Designing a minibinder against Paenibacillus guanylate kinase

The target was guanylate kinase from Paenibacillus, the enzyme that converts GMP to GDP. The site lay mainly along a strand and a helix near the C-terminal end of the sequence shown.

Target sequence: MSFKLIIFQGPSASGKSTLQALLDIPKVVTWTSRAPREGEVNGVDYHFVTKETMCEMFIGGDMLEMTEYQGNYYGTSIVAINQIMNAKQMNSVVMDAKGVKILKERFHDTILVIGVTANKEQCRLRLLSRNTDDKDVSRRLASFEEETSALAQCDIVIYNTEENREKAKRMISYIKRGLVENSELL

Starting binder, 69 residues: MSEEEFEEALEAALDRYEEKYGGREELEKKFDENRELYLRAYAFVREYLGSEEEARQTIDDLIEMYVER

Co-folded model of the target and the binder:
């Protein structure tokens, strides 16, 4: 069985994006209604569209998931995922548990789900080091228990605590090598 | 890795770690708390990590991560 999509799932500040970067497999380009920042490229960093377009995509059933953050929408297109799953290239994506459940039901054994977590206190400390706003930290941790319980649907879970940092890096390195060596898509 | 080779590697790892975690009964109790996750992770290791060295190291890392979490 060859995997086409590698999904990182887990609570906020667990290190999903860091481990995704270490895996070093092309990222799925997602959609946002926020304006591009300096240096960002449409179709590479995001598909930058209007809020109206995001809403139209959602109503038309084109969005696998869509969230609002700080007055802007962020979402993953199911149409784009279908195109990726038909392509000859392996991709990676960060996704919440709800989206992962949908994708597992649809694509079954071509999806590898890597759960990434740590203890709640370490996640809180990581968020505090990025932000000084206690309300933002509380908001991001509100789903911690839900995201932790949803790790049960993952194929492998990495406890990315400070104590396990080198183990996590090593495990990602071995996973990457196994995916490359067992993939017909390279 | 053959299923037999994997089972031997897993048993050897459990033997190495039982003393650290208070004996086989205590280690298995912690294993049962996350049994489904362990079994899925070990299936991945068996299927996709072809190097014996990498598989053994990953088994060890998983035991430590999941038991001590």
């Amino acid at each position: 069985m060859s995997f086409k999509l590698i999904i990182f799932q887990g609570p906020s500040a667990s290190g999903k994006s860091t481990l995704q970067a270490l895996l070093d497999i092309p990222k799925v380009v997602t959609w946002t209604s926020r304006a591009p920042r300096e240096g960002e490229v449409n179709g590479v960093d995001y598909h930058f569209v209007t809020k109206e377009t995001m809403c139209e995509m959602f109503i038309g059933g084109d969005m696998l998931e869509m969230t609002e953050y700080q007055g802007n929408y962020y979402g993953t297109s199911i149409v784009a995922i279908n195109q990726i799953m038909n392509a000859k290239q392996m991709n990676s994506v960060v996704m919440d548990a709800k989206g992962v459940k949908i994708l597992k039901e649809r694509f079954h054994d071509t999806i590898l789900v890597i759960g990434v977590t740590a203890n709640k206190e370490q996640c809180r400390l990581r968020l505090l080091s990025r932000n000084t706003d206690d309300k933002d930290v509380s908001r991001r941790l509100a789903s911690f228990e839900e995201e932790t319980s949803a790790l049960a649907q993952c194929d492998i879970v990495i406890y990315n605590t400070e104590e396990n940092r080198e183990k996590a890096k090593r495990m990602i390195s071995y996973i990457k090598r196994g995916l490359v060596e067992n993939s017909e898509l390279l | 890795m053959s299923e037999e080779e994997f089972e031997e590697a897993l048993e050897a790892a459990l033997d190495r770690y039982e003393e650290k975690y208070g004996g086989r009964e205590e280690l298995e109790k912690k294993f049962d708390e996350n049994r489904e996750l362990y079994l899925r992770a070990y299936a991945f290791v068996r299927e996709y990590l072809g190097s014996e060295e990498e598989a053994r190291q990953t088994i060890d890392d998983l035991i430590e991560m999941y038991v001590e979490r």

All structures and binding outcomes here were computed, not measured. Each step made one or more swaps in the working design, meaning the best binder so far.

Step 1 changed Glu54 to Leu in the binder's third helix. The glutamate lay against target Tyr174 and formed a salt bridge with Arg177. Predicted affinity worsened. Leucine touched both residues but could not pair with the arginine's charge, which probably explained the loss.

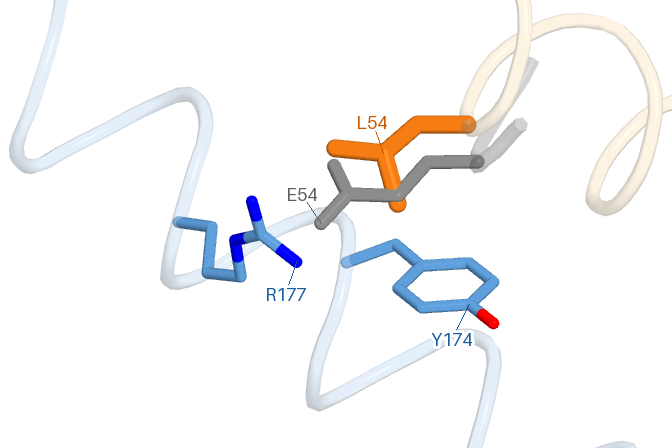
Glu54 to Leu beside target Tyr174 and Arg177, with the old side chain gray, the new one orange and target residues blue. Dashes in these pictures mark polar contacts in a single prediction; a bond that most other predictions lack is treated as absent in the text.

Step 2 changed Met65 to Asn, also in helix 3. The methionine nestled among target Ile158, Tyr159, Asn164, Lys167, Ala168 and Met171. Computed binding was far weaker, and the binder could not be placed reliably. A short polar amide was presumably a poor filler for this largely greasy hollow.

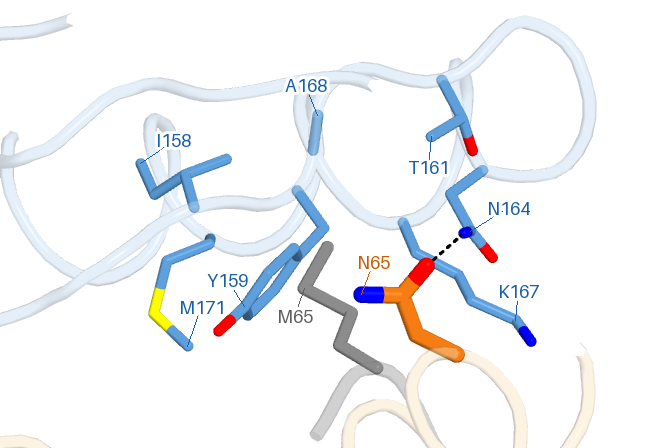
Met65 to Asn among target Ile158, Tyr159, Ala168 and Met171.

Step 3 combined Leu49 to Trp in helix 2 with Glu54 to Ile and Tyr66 to Trp in helix 3. On the target, the leucine touched Tyr174, the glutamate paired with Arg177, and the tyrosine met Tyr159 and hydrogen-bonded to the Val157 backbone. Against the working design, the predicted outcome was a loss. Trp49 touched target Gly178 instead, Ile54 kept only Tyr174, and Trp66 added Thr117. The salt bridge and hydrogen bond both vanished, and extra bulk apparently did not compensate.

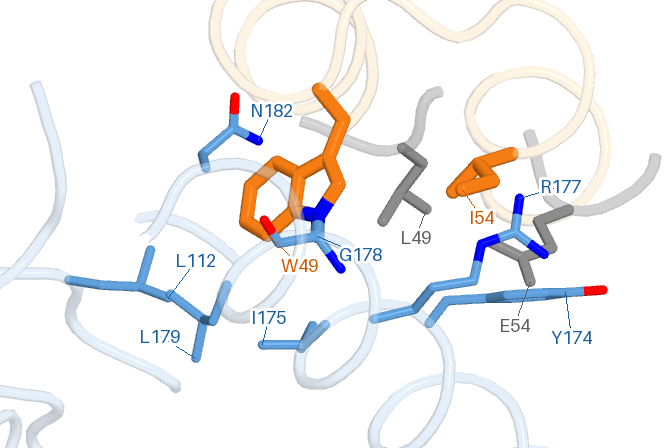
Leu49 to Trp and Glu54 to Ile near target Tyr174, Arg177 and Gly178.

Step 4 changed Lys29 to Arg and Tyr48 to Arg in helix 2, plus Val67 to Ala in helix 3. Only Tyr48 had steady target contacts, with Phe3 and Asn182. The swaps strengthened predicted binding and were carried forward. Arg48 kept target Phe3 and hydrogen-bonded to the Gly178 backbone, while binder Phe44 also reached Gly178. Arginine suits exposed carbonyls near a helix end, a plausible explanation, although no swap was tested alone.

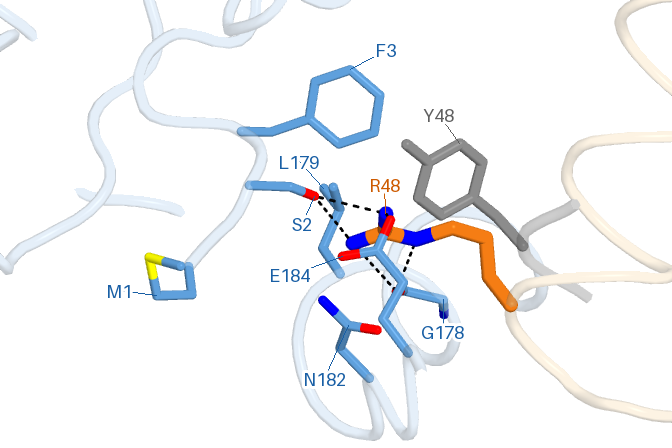
Tyr48 to Arg near target Phe3, Gly178 and Asn182.

Step 5 changed Arg69 to Met at the binder's tail, which rested on target Tyr159. Modelled affinity stood above that of the working design, so the swap was kept. Methionine stayed on the ring, perhaps as a better nonpolar partner. Binder Glu68 also gained packing and a backbone hydrogen bond there, while Thr58 gained and Met65 lost contact with target Met171.

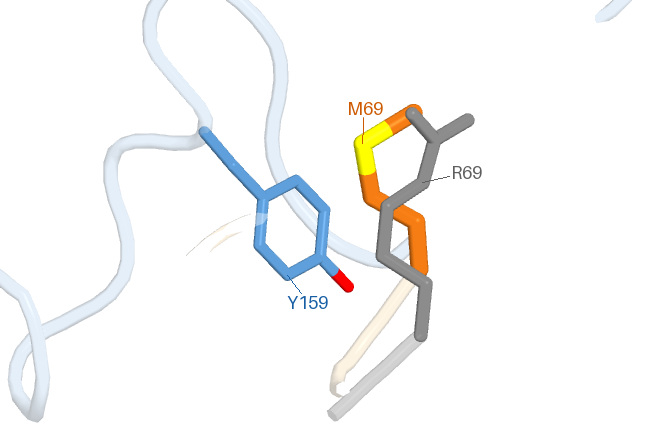
Arg69 to Met beside target Tyr159.

Step 6 tried Glu54 to Leu, Tyr66 to Trp and Met69 to Arg. The old residues' target partners included Arg177, Val157 and Tyr159, respectively. Predicted recognition was poorer in this variant. Arg69 still touched target Tyr159 and Trp66 reached Thr117, but the same two polar links disappeared as in step 3. Undoing step 5 probably added to the cost.

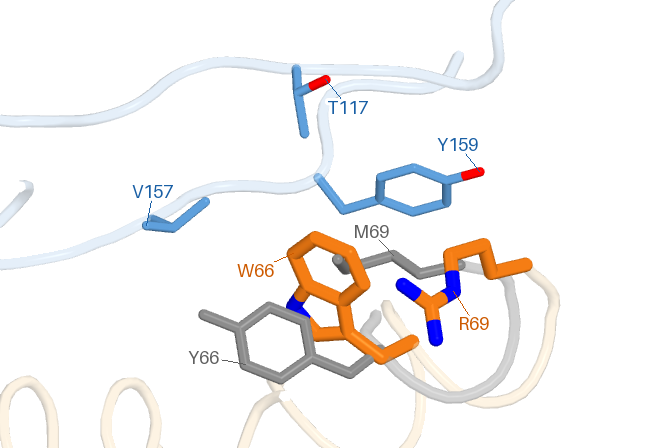
Tyr66 to Trp and Met69 to Arg near target Thr117, Val157 and Tyr159.

Step 7 changed Asp61 to Gly in helix 3, where the aspartate leaned on target Lys167 and paired with Arg170. Expected affinity fell sharply, and no dependable bound structure emerged. Glycine removed a charge facing two basic residues and may also have loosened the helix.

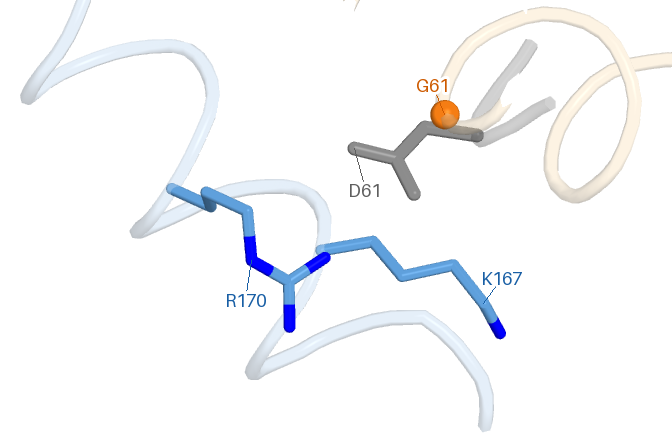
Asp61 to Gly beside target Lys167 and Arg170.

Step 8 combined Glu28 to Arg, Arg48 to Phe and Glu68 to Leu. Glu28, in helix 2, had no steady target partner. Arg48 hydrogen-bonded to the target backbone at Met1 and Gly178, and Glu68 bonded to Thr161 and Asn164 as well as Tyr159. Computed binding was weaker. Phe48 lay against target Phe3, Gly178 and Asn182, and Leu68 held only Tyr159. Losing side-chain hydrogen bonds at both ends of the interface was the likely cause.

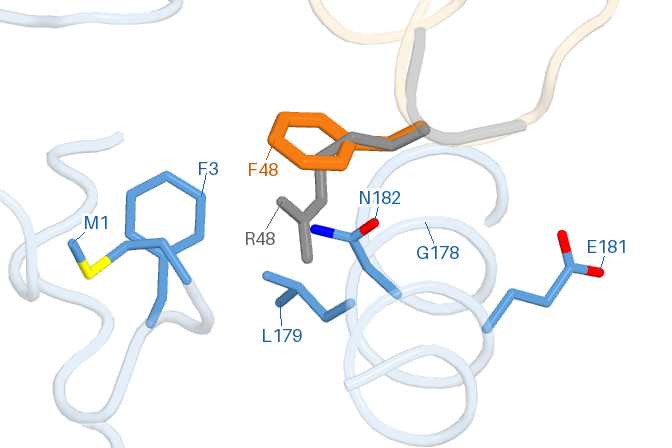
Arg48 to Phe near target Met1, Phe3, Gly178 and Asn182.

Step 9 tried Leu37 to Phe, Arg48 to Tyr and Glu68 to Trp. Leu37, in helix 2, sat on target Val157, and the other two made the bonds just described. The predicted result was a large loss. Phe37 kept target Val157, and Tyr48 bonded to Met1 and Asn182 but not Gly178. Trp68 only grazed target Tyr159, so the missing polar network there may have contributed.

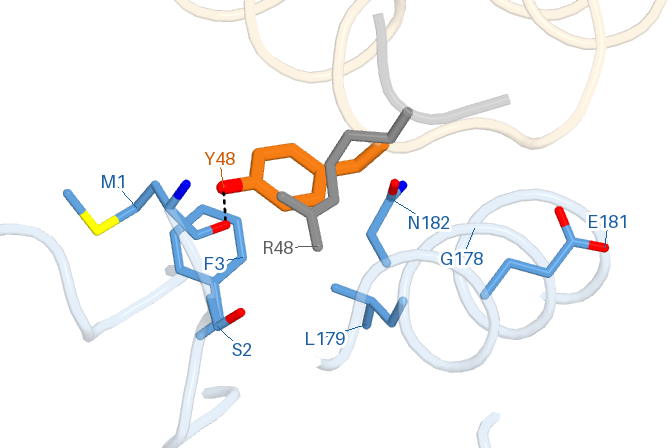
Arg48 to Tyr near target Met1, Phe3 and Asn182.

Step 10 changed Phe44 to Val, Arg48 to Phe and Glu64 to Tyr. Phe44 reached from helix 2 to target Leu112, Ile156, Ile175 and Gly178, Arg48 held the target backbone, and Glu64 in helix 3 paired with target Lys167. Together the swaps weakened modelled binding. Val44 merely brushed target Leu112 and Asp155, Phe48 spread onto Ile175 and Leu179, and Tyr64 touched Asn164 and Lys167 without a salt bridge. Valine seemed too small for the hydrophobic patch, though its effect was not isolated.

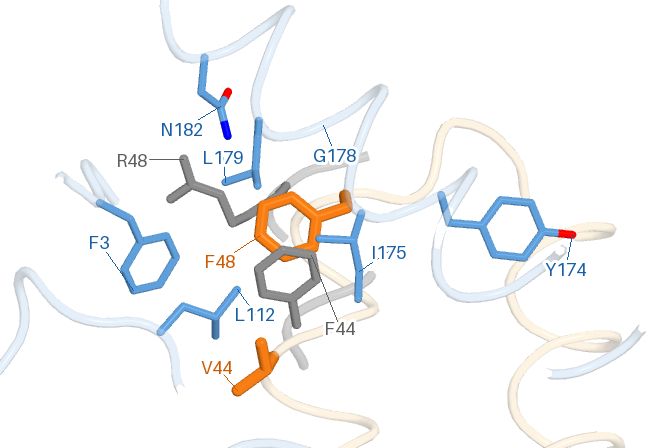
Arg48 to Phe and Phe44 to Val near target Phe3, Leu112, Ile175 and Leu179.

Step 11 changed only Leu49 to Phe. The leucine lay against target Tyr174 and Arg177. Predicted affinity stood far below that of the working design. The ring settled on target Ile175 and Gly178, while binder Phe44 lost its contact with that glycine and Arg48 its hydrogen bond to it. The larger side chain probably crowded its neighbours.

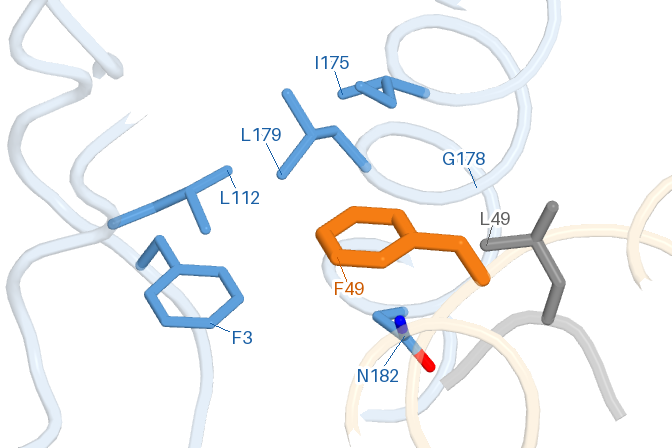
Leu49 to Phe near target Ile175 and Gly178, with the old binder laid onto the new pose.

Step 12 combined Leu37 to Phe, Leu49 to Arg and Asp61 to Ser. Their target partners had included Val157, Arg177 and Arg170, respectively. Predicted recognition was far poorer, with no trustworthy pose to inspect. Adding a positive charge and removing a negative one opposite a basic helix was a plausible cause.

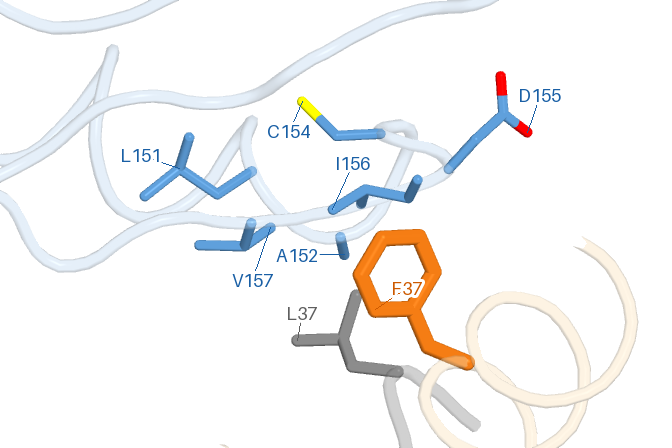
Leu37 to Phe near target Val157, with the variant laid onto the earlier design's pose.

Step 13 changed Ala41 to Arg in helix 2, where the alanine just skimmed target Asp155 and Ile156. Expected affinity dropped. Arginine bonded to the target's Val157 backbone and touched Met171, but binder Thr58 and Leu62 lost that methionine, and Met65 lost target Ile158. The long side chain seemingly gained its contacts by disrupting existing packing.

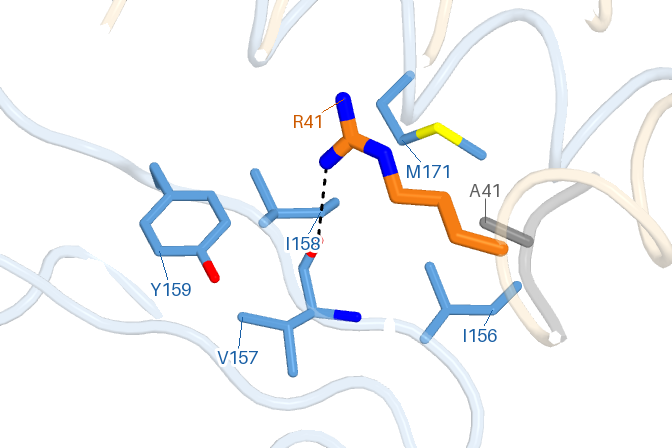
Ala41 to Arg near target Ile156, Val157, Ile158 and Met171.

Step 14 tried Leu49 to Ile, Glu54 to Gln and Gln57 to Leu. The first two contacted target Tyr174 and Arg177, while Gln57 in helix 3 touched target Arg170. Computed binding was much weaker. Ile49 kept its partners, Gln54 replaced the salt bridge with a hydrogen bond, and Leu57 scarcely reached target Tyr174. Binder Glu68 also lost contacts. The missing charge may have mattered, but these modest changes did not fully explain so large a drop.

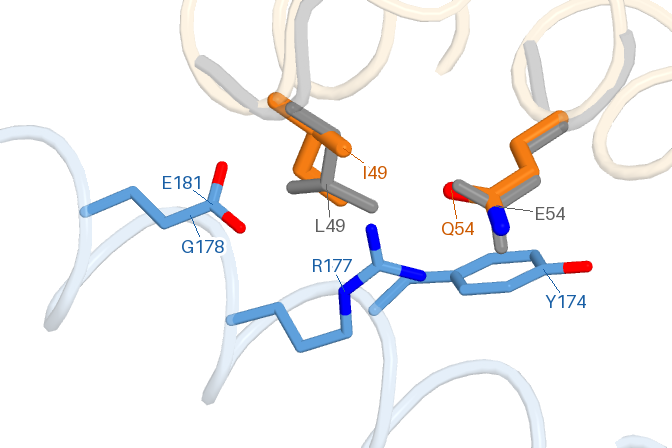
Leu49 to Ile and Glu54 to Gln beside target Tyr174 and Arg177.

Step 15 changed Thr58 to Glu, Asp61 to Leu and Leu62 to Met in helix 3. Thr58 and Leu62 touched target Met171, and Asp61 paired with target Arg170. The modelled outcome was a heavy loss. Glu58 and Met62 kept target Met171, and Leu61 packed broadly on Lys167, Arg170, Met171 and Tyr174. However, the salt bridges from binder positions 61 and 64 were gone, suggesting that packing could not replace charge pairing here.

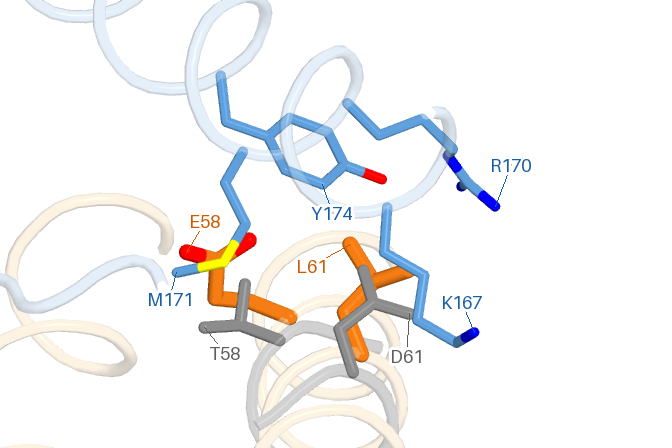
Asp61 to Leu and Thr58 to Glu near target Lys167, Arg170, Met171 and Tyr174.

Step 16 changed Asp61 to Glu, lengthening the acid that met target Lys167 and Arg170 by one carbon. This greatly weakened predicted binding. Glutamate kept the salt bridge but left target Lys167, and binder Gln57 lost target Arg170. Charge alone was apparently insufficient, and aspartate's shorter reach probably mattered too.

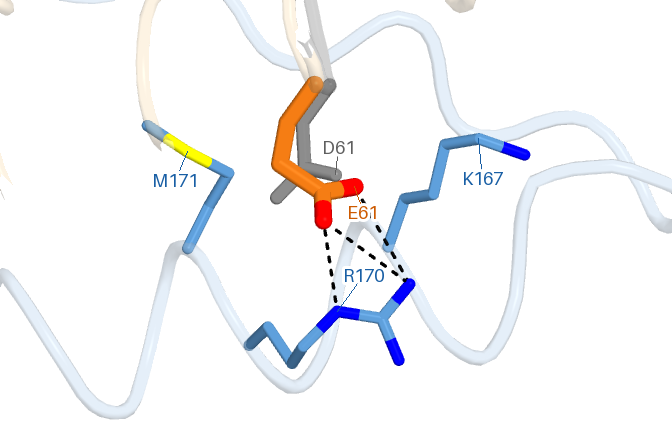
Asp61 to Glu near target Lys167, Arg170 and Met171.

The best design came from step 5, carrying Lys29 to Arg, Tyr48 to Arg, Val67 to Ala and Arg69 to Met. It was predicted to bind far better than the start, with a confidently modelled interface.

Final binder: MSEEEFEEALEAALDRYEEKYGGREELERKFDENRELYLRAYAFVRERLGSEEEARQTIDDLIEMYAEM

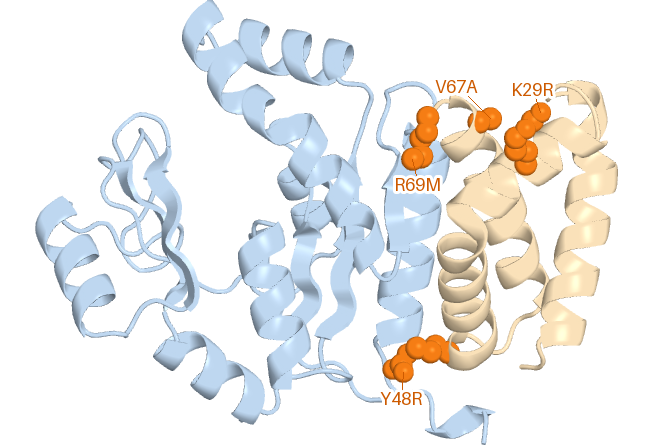
The final complex, with the target pale blue, the binder pale orange and side chains that differ from the start as orange spheres.

For this target, the predictions favored a fitted hydrophobic centre: binder Phe44 on the target's Leu112, Ile156 and Ile175 patch, Leu49 on target Tyr174, Met65 between strand and helix, and a small residue at 41. Facing the target's Lys167, Arg170 and Arg177, they favored the acids Glu64, Asp61 and Glu54, with aspartate specifically at 61. At the edges, the preferred binder had hydrogen-bonding Arg48, Tyr66 and Glu68, though these were only varied alongside other swaps, and Met69 on target Tyr159. The predictions argued against aromatic bulk at 49, a short polar residue at 65, and trading salt bridges or hydrogen bonds for more nonpolar contact.